A serine in a helix of the target, a thioredoxin domain-containing protein from Microbacteriaceae, sat where framework and loop residues of a nanobody converged. All structures and changes in binding described here were predicted by computation, and none was confirmed by measurement.

Target sequence: MTVGRFLGTRPERGVPMSDPALVPGAALADAKVTTSDGRIVALSELLGGNPAVIHFMRTATCSACMAHGKVLGKLAEQGRLGTARVVFLTAGGAADAAQVEKVLTPPVAVAAVGADHSAFGLKRSGQFQQSATIVVDSDMVVRQATLAAMPHKSFDRVATIAAIDGMAAA

Starting nanobody: QVQLQESGGGLVQPGGSLRLSCAASGSIASLLYIGWYRQPPGKQREWVATILEEDITAYADSVKGRFAISRDNAKNTVYLQMNDLKPEDTAVYYCNADSERGESWGQGTQVTVSS

This is the structural model for those sequences.
């Protein structure tokens, strides 16, 4: 068990205790995030009890992440994501979130996570930040995850929609 | 380390066209996605367009329908075709690539749209 990443956090009932990672069945950490106006809130408050598609941006200037955000925003507008919210999380602070919001507008929400994504179990090696897109249910349990070292590989549209559809059918 | 070199900027009249090129070199040139950003006079750098592998493209709302991004994988070069140019498109245009070693930026090419 890794100290400081999932301190006091346990998987939901019926899921074996394991290393904290973004895998189906794991509980997503309810870490604090910063909105573009400087408010610090728990991620769960941003999600408002809804399912979500969450993208962990490599950087606030990641052009592949911008492309993913345009695709996800369009899917949300088309009703393809059900009640799920779309949230983009960037490293940095309020100014970084504001920079991303110039590109990714509602229904995509943006917030900042501080130095890196380690609170959520994503790796960083030197200057290289792992990127991901995940689907969580209304209890913040991971239902699908696409993790990648290279950000252009960190979103799988088919898998994301399948996970959304699977939650609606259950 | 990736080296990026933009070219194709210049002075053009409103309604005109330009094609920008971004040539990538180094070990990551075949990997990737390349994005275009621009910095208008006195403003912050803003995203313009991205091309991913398999030619999946995305554009900023302000340029959609007027700009087209494409790539030639054999030459490790990405193009930005800019049509129906407007004075507000005046900016230094930068290409950007992301790799295992971090982001790389070109030096920029000036586009000026003026009558």
């Amino acid at each position: 068990m890794t100290v400081g990443r999932f301190l006091g956090t346990r998987p939901e009932r019926g899921v074996p205790m394991s290393d904290p990672a973004l895998v189906p069945g794991a509980a997503l950490a309810d870490a604090k995030v910063t909105t573009s106006d400087g408010r610090i809130v728990a991620l769960s408050e941003l999600l408002g009890g809804n399912p979500a598609v969450i993208h962990f941006m490599r950087t606030a200037t990641c052009s592949a992440c911008m492309a993913h955000g345009k695709v996800l925003g369009k899917l949300a507008e088309q009703g393809r994501l059900g009640t799920a919210r779309v949230v983009f999380l960037t490293a940095g602070g309020a100014a970084d979130a504001a920079q991303v919001e110039k590109v990714l507008t509602p229904p995509v929400a943006v917030a900042a996570v501080g130095a890196d994504h380690s609170a959520f179990g994503l790796k960083r090696s030197g200057q290289f930040q792992q990127s991901a897109t995940i689907v969580v249910d209304s209890d913040m349990v991971v239902r699908q995850a696409t993790l990648a070292a290279m950000p252009h590989k960190s979103f799988d549209r088919v898998a994301t929609i399948a996970a959304i559809d699977g939650m609606a059918a259950a | 380390q990736v080296q990026l070199q933009e070219s194709g900027g210049g002075l053009v009249q409103p309604g005109g066209s330009l094609r920008l090129s971004c040539a990538a070199s180094g070990s990551i040139a075949s990997l990737l996605y390349i994005g275009w950003y621009r910095q208008p006079p006195g403003k912050q750098r803003e995203w313009v367009a991205t091309i991913l592998e398999e030619d999946i493209t995305a554009y900023a709302d302000s340029v959609k329908g007027r700009f087209a991004i494409s790539r030639d994988n054999a030459k490790n070069t990405v193009y930005l075709q800019m049509n129906d140019l407007k004075p507000e498109d005046t900016a230094v245009y930068y290409c950007n690539a992301d790799s295992e070693r971090g982001e790389s930026w070109g030096q920029g090419t000036q586009v000026t749209v003026s009558s």

Numbering is sequential along each chain and follows no antibody scheme. That serine, target Ser63, lay against binder Tyr33, Tyr37 and Trp47 and formed hydrogen bonds with binder Thr50 and Asn96. Around it, binder Glu53, Asp61 and Asp98 made salt bridges to target Lys153, Lys70 and Arg58, respectively. Each variant was compared with its parent, the best design up to that point.

## Variant 1: Y33N

As a result of Y33N, predicted affinity was essentially neither gained nor lost, and the parent was kept. In CDR1, Tyr33 had rested against target Ser63, Ala64, Pro151 and His152. The smaller asparagine touched Ala64 and hydrogen-bonded to Ser63. New contacts elsewhere, from binder Glu53 to target His152 and binder Glu100 to target Met150, may have offset the lost packing.

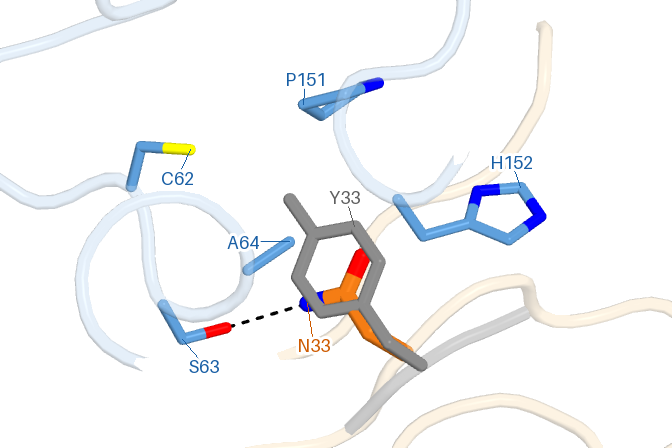
Y33N near target Ser63, Ala64, Pro151 and His152, with the old side chain gray, the new one orange and target residues blue. Only one of the repeated predictions is pictured each time, with dashes for its possible hydrogen bonds; some don't hold up in repeat predictions, and the text doesn't count them.

## Variant 2: I34M

With I34M, the computed affinity for the target rose, and this variant became the parent. Neither side chain at this CDR1 position made a lasting contact with the target, so the contacts do not explain the gain.

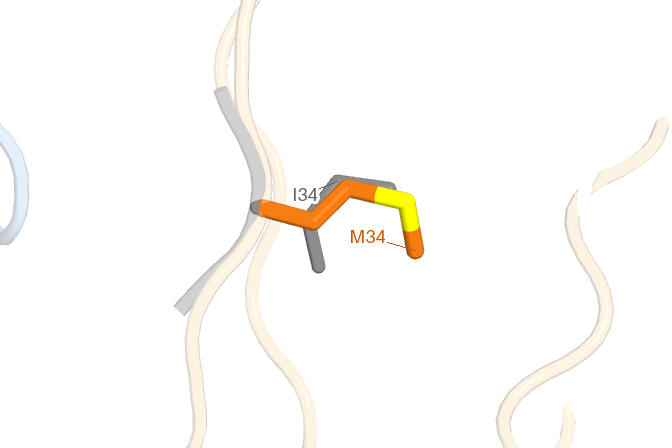
I34M, with no target residue near enough to be drawn.

## Variant 3: Y33L/T50Y

Engineered into the parent, Y33L/T50Y greatly loosened predicted binding and was discarded. Binder Tyr33 had covered target Ala64, Pro151 and His152, while Thr50 in CDR2 had hydrogen-bonded to the backbone of target Ser63 and touched Ala67. The variant could not be placed reliably on the target. A tyrosine may have been too bulky so close to the helix, but the two substitutions were not tested apart.

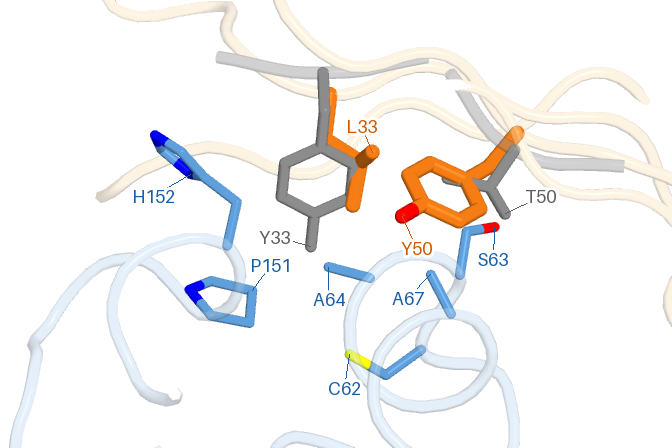
Y33L/T50Y beside target Ser63, Ala64, Ala67, Pro151 and His152.

## Variant 4: L32N

L32N was evaluated next, and the result was predicted to be a tighter binder than the parent. Leu32 in CDR1 had leaned on target Met150 and His152. Asparagine gave up the methionine but stayed against the histidine and hydrogen-bonded to it, plausibly a better match for that polar ring. Binder Gln44 also gained a hydrogen bond to target Gln99. L32N was carried forward with I34M.

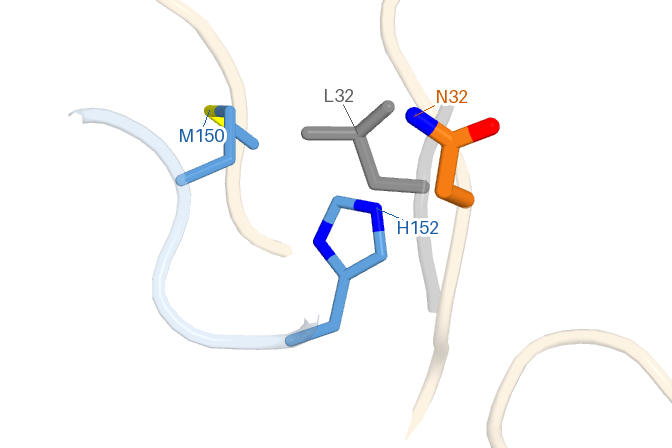
L32N beside target Met150 and His152.

## Variant 5: Y33M/D98N

Under Y33M/D98N, modelled affinity went down sharply, and the parent stayed. The pair removed both the ring that lay on target Ala64, Pro151 and His152 and the charge that paired Asp98, in CDR3, with target Arg58. No dependable model of the complex emerged, and either loss could have been responsible.

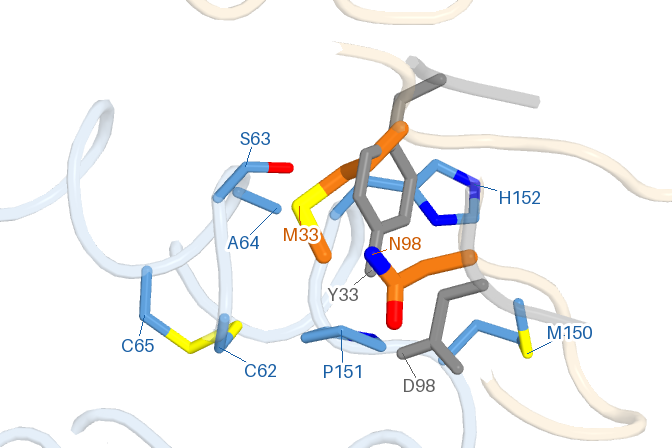
Y33M/D98N laid onto the parent's pose, near target Ser63, Ala64, Met150, Pro151 and His152.

## Variant 6: E53D

As a result of E53D, much predicted affinity was lost, and the substitution was dropped. Glu53 in CDR2 had both hydrogen-bonded to and lain against target His152. Aspartate, one methylene shorter, kept the bond and gained a salt bridge to target Lys153, but lost the packing. The bond from binder Gln44 to target Gln99 also disappeared. Reach may therefore have mattered here as well as charge.

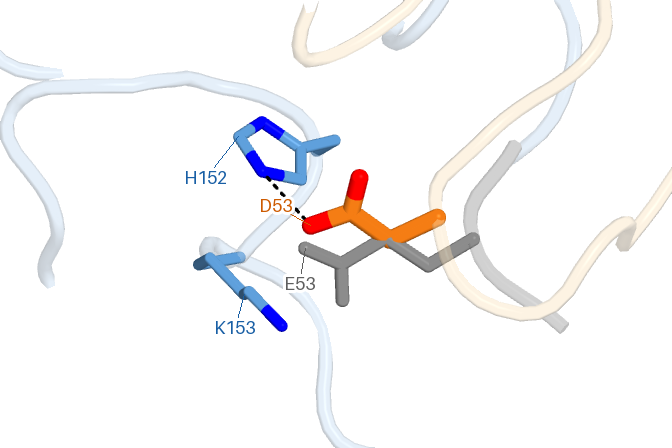
E53D beside target His152 and Lys153.

## Variant 7: Y33N

With Y33N, now in a parent carrying I34M/L32N, computed affinity fell, so tyrosine was retained. Asn33 touched only target His152, giving up Ala64 and Pro151, and neighbouring binder Asn32 lost its hold on His152 altogether. The same substitution had been neutral in the starting design, a reminder that a result in one background need not transfer to another.

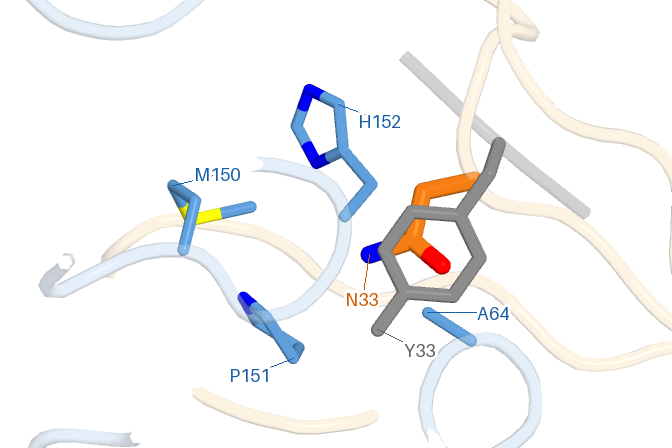
Y33N with the parent laid onto the new pose, near target Ala64, Met150, Pro151 and His152.

## Variant 8: D98Y/E103P

Introduced into the parent's CDR3, D98Y/E103P markedly loosened modelled binding and was rejected. Tyr98 exchanged the aspartate's contacts with target Arg58 and Met150 for a hydrogen bond to the backbone of target Thr61. Pro103 had no persistent contact, whereas glutamate had hydrogen-bonded to target Thr59 and Thr61. Proline may also have constrained the loop, though its share of the loss is unknown.

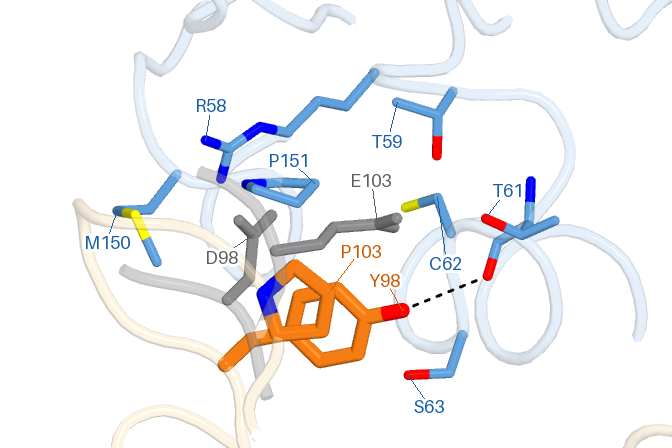
D98Y/E103P near target Arg58, Thr59, Thr61 and Met150.

## Variant 9: R101K/E103D

When R101K/E103D was evaluated, it gave a much looser predicted binder than the parent and was set aside. Binder position 101 only grazed the target with either side chain. Asp103 merely brushed target Arg58 and Thr59, without the glutamate's hydrogen bonds to Thr59 and Thr61. Both substitutions preserved charge, so the shorter reach at 103 is a plausible cause, though it was not isolated.

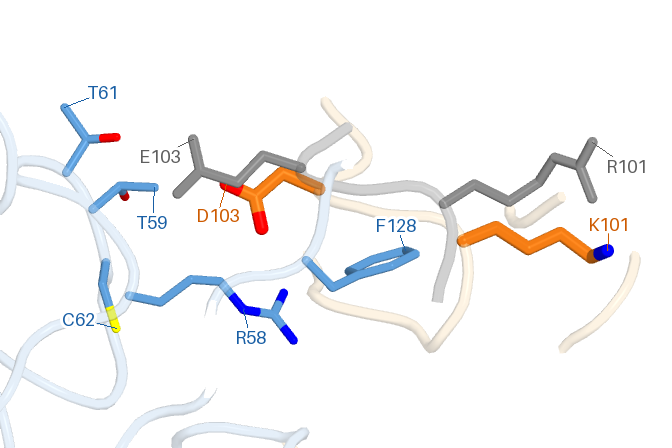
R101K/E103D near target Arg58, Thr59, Thr61 and Phe128.

## Variant 10: L52F

Under L52F, expected affinity dropped steeply, and leucine was kept. Leu52 in CDR2 had fitted against target Ala64 and Ala67, whose small side chains allow a close approach to the helix. The variant had no convincing bound arrangement, perhaps because a rigid aromatic ring did not fit that space.

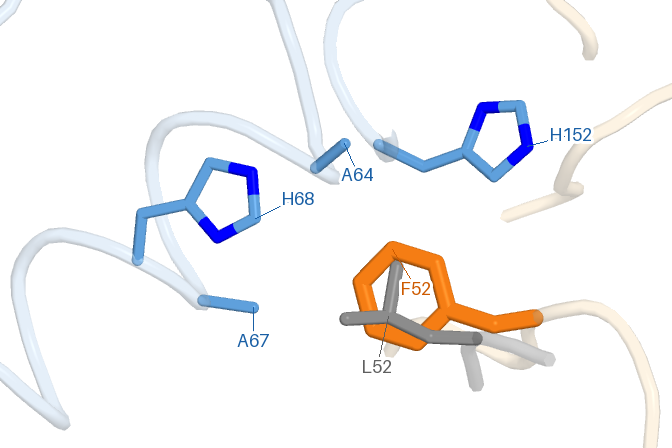
L52F beside target Ala64, Ala67, His68 and His152.

## Variant 11: N32Q/L52E

As a result of N32Q/L52E, a great deal of computed affinity was lost, and neither substitution was adopted. Glutamine lengthened the amide side chain that had bonded to target His152, while glutamate put a charge where leucine had met target Ala64 and Ala67. Burying a charge against methyl groups is generally costly, but the complex was too uncertain to show whether that happened.

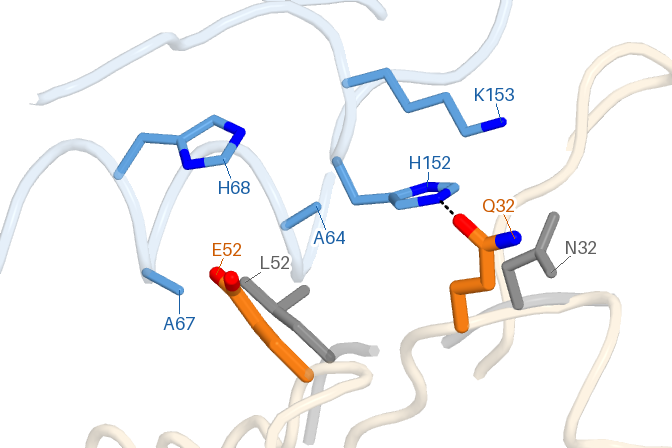
N32Q/L52E near target Ala64, Ala67, His152 and Lys153.

## Variant 12: G35I

With G35I, predicted affinity fell far below that of the parent, which was retained. Gly35 in CDR1 had only skimmed target Ser63, and the isoleucine variant could not be positioned with confidence. A glycine with little contact can still matter by leaving room for the target.

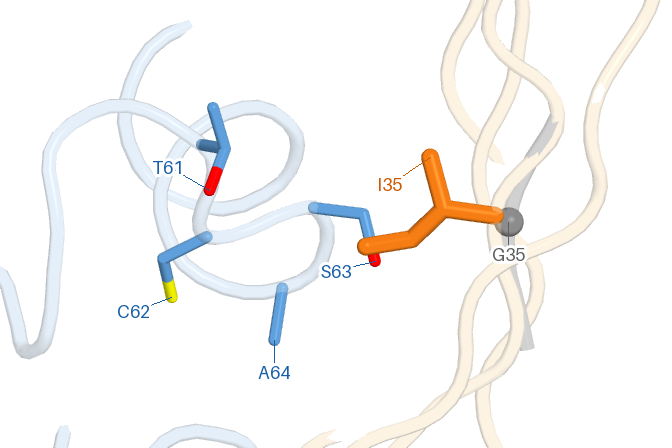
G35I laid onto the parent's pose, near target Thr61, Cys62, Ser63 and Ala64.

## Variant 13: G35H

Built into the same parent, G35H severely loosened predicted binding and was also dropped. Again, no trustworthy complex was obtained. Since a polar ring and a branched hydrocarbon fared alike, lack of space beside target Ser63 is the simplest inference.

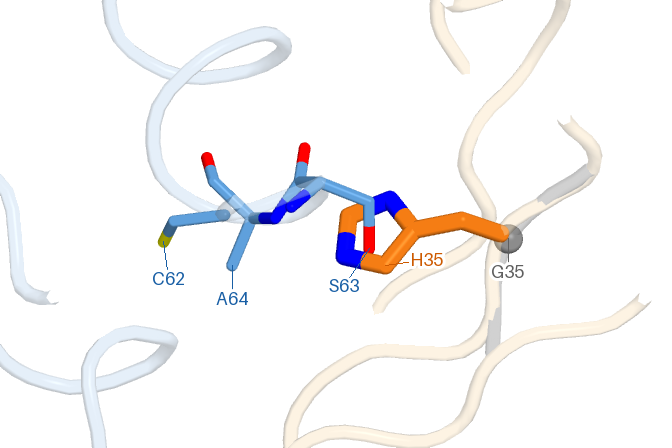
G35H laid onto the parent's pose, near target Cys62, Ser63 and Ala64.

## Variant 14: R101V

R101V was evaluated, and the resulting nanobody was predicted to bind about as tightly as the parent, which stayed in place. Arginine and valine each made only glancing contact with target Gln127, suggesting that this CDR3 position contributed little. That tolerance also points toward E103D as the likelier problem in variant 9.

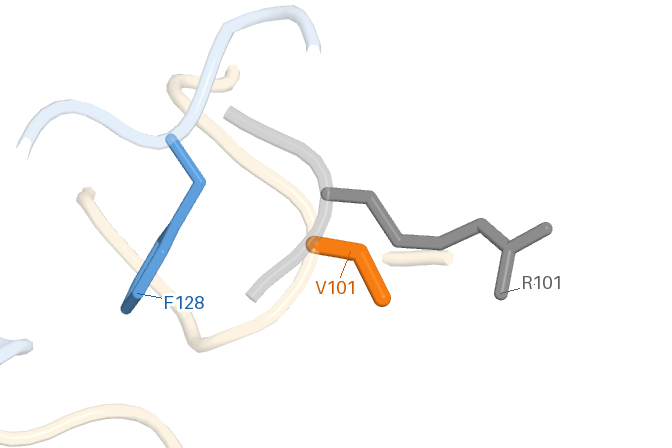
R101V near target Phe128.

## Variant 15: D98L/S99T

Under D98L/S99T, modelled affinity went up, and the variant became the parent. Leu98 lost the salt bridge to target Arg58 but still lay against Arg58 and Met150, and now reached target Phe128 and Pro151 as well. Binder Glu103 took over the salt bridge and made a backbone hydrogen bond to target Gln127. Binder Tyr37 gained a bond to the backbone of target Ser63, while binder Asn32 lost its bond to target His152.

Binder Thr99, like the serine before it, scarcely met the target. Leucine's fit to a largely nonpolar patch is thus an attractive explanation, but the gain belongs to the pair.

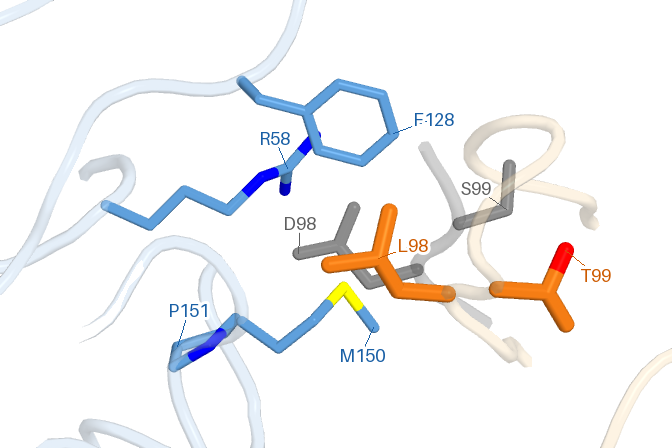
D98L/S99T beside target Arg58, Phe128, Met150 and Pro151.

## Variant 16: E53D/T57I

As a result of E53D/T57I, predicted affinity suffered a large loss, and the parent was kept. Asp53 held the hydrogen bond to target His152 but lost the glutamate's packing there and its salt bridge to target Lys153. Position 57 in CDR2 had no stable target contact before or after. The result echoed variant 6, although an effect of T57I cannot be excluded.

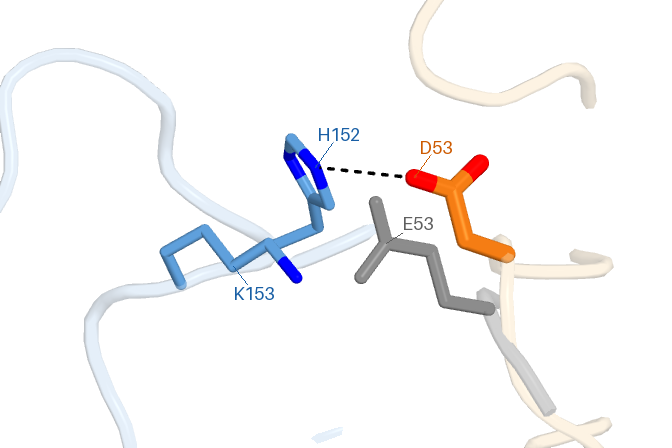
E53D beside target His152 and Lys153.

## What the target wanted

The best design was variant 15, carrying L32N/I34M/D98L/S99T. It was predicted to bind far better than the starting nanobody, with moderate confidence in the modelled interface.

Final nanobody: QVQLQESGGGLVQPGGSLRLSCAASGSIASLNYMGWYRQPPGKQREWVATILEEDITAYADSVKGRFAISRDNAKNTVYLQMNDLKPEDTAVYYCNALTERGESWGQGTQVTVSS

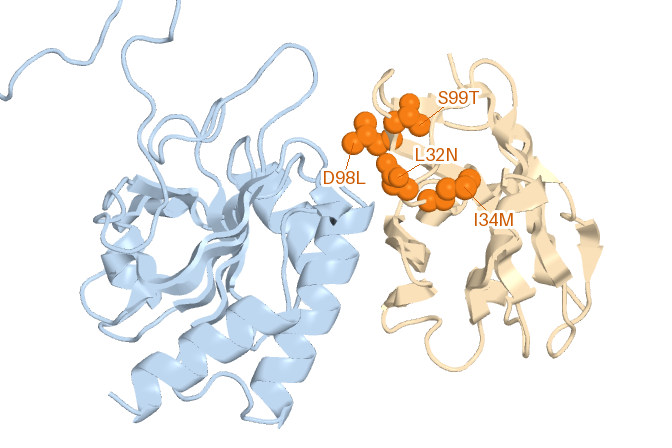
The whole final complex, with the target pale blue, the binder pale orange and side chains that differ from the start as orange spheres.

The predictions favored a close fit around target Ser63, Ala64 and Ala67, supplied by binder Tyr37, Trp47, Thr50 and Leu52, with glycine at 35 apparently leaving room. Around target His152, they favored a short amide at binder position 32, an aromatic ring at 33 and the full length of glutamate at 53. On the patch formed by target Phe128, Met150 and Pro151, they favored leucine at binder position 98, tested together with threonine at 99. Acidic binder residues at 61 and 103 paired with target Lys70 and Arg58, while binder position 101 tolerated valine.

In the binder, the predictions argued against bulk at 35, phenylalanine at 52, shortening Glu53 and replacing Tyr33 once Asn32 and Met34 were present. On the weaker evidence of paired substitutions, they also discouraged a large residue at 50, a charge at 52, and aspartate or proline at 103.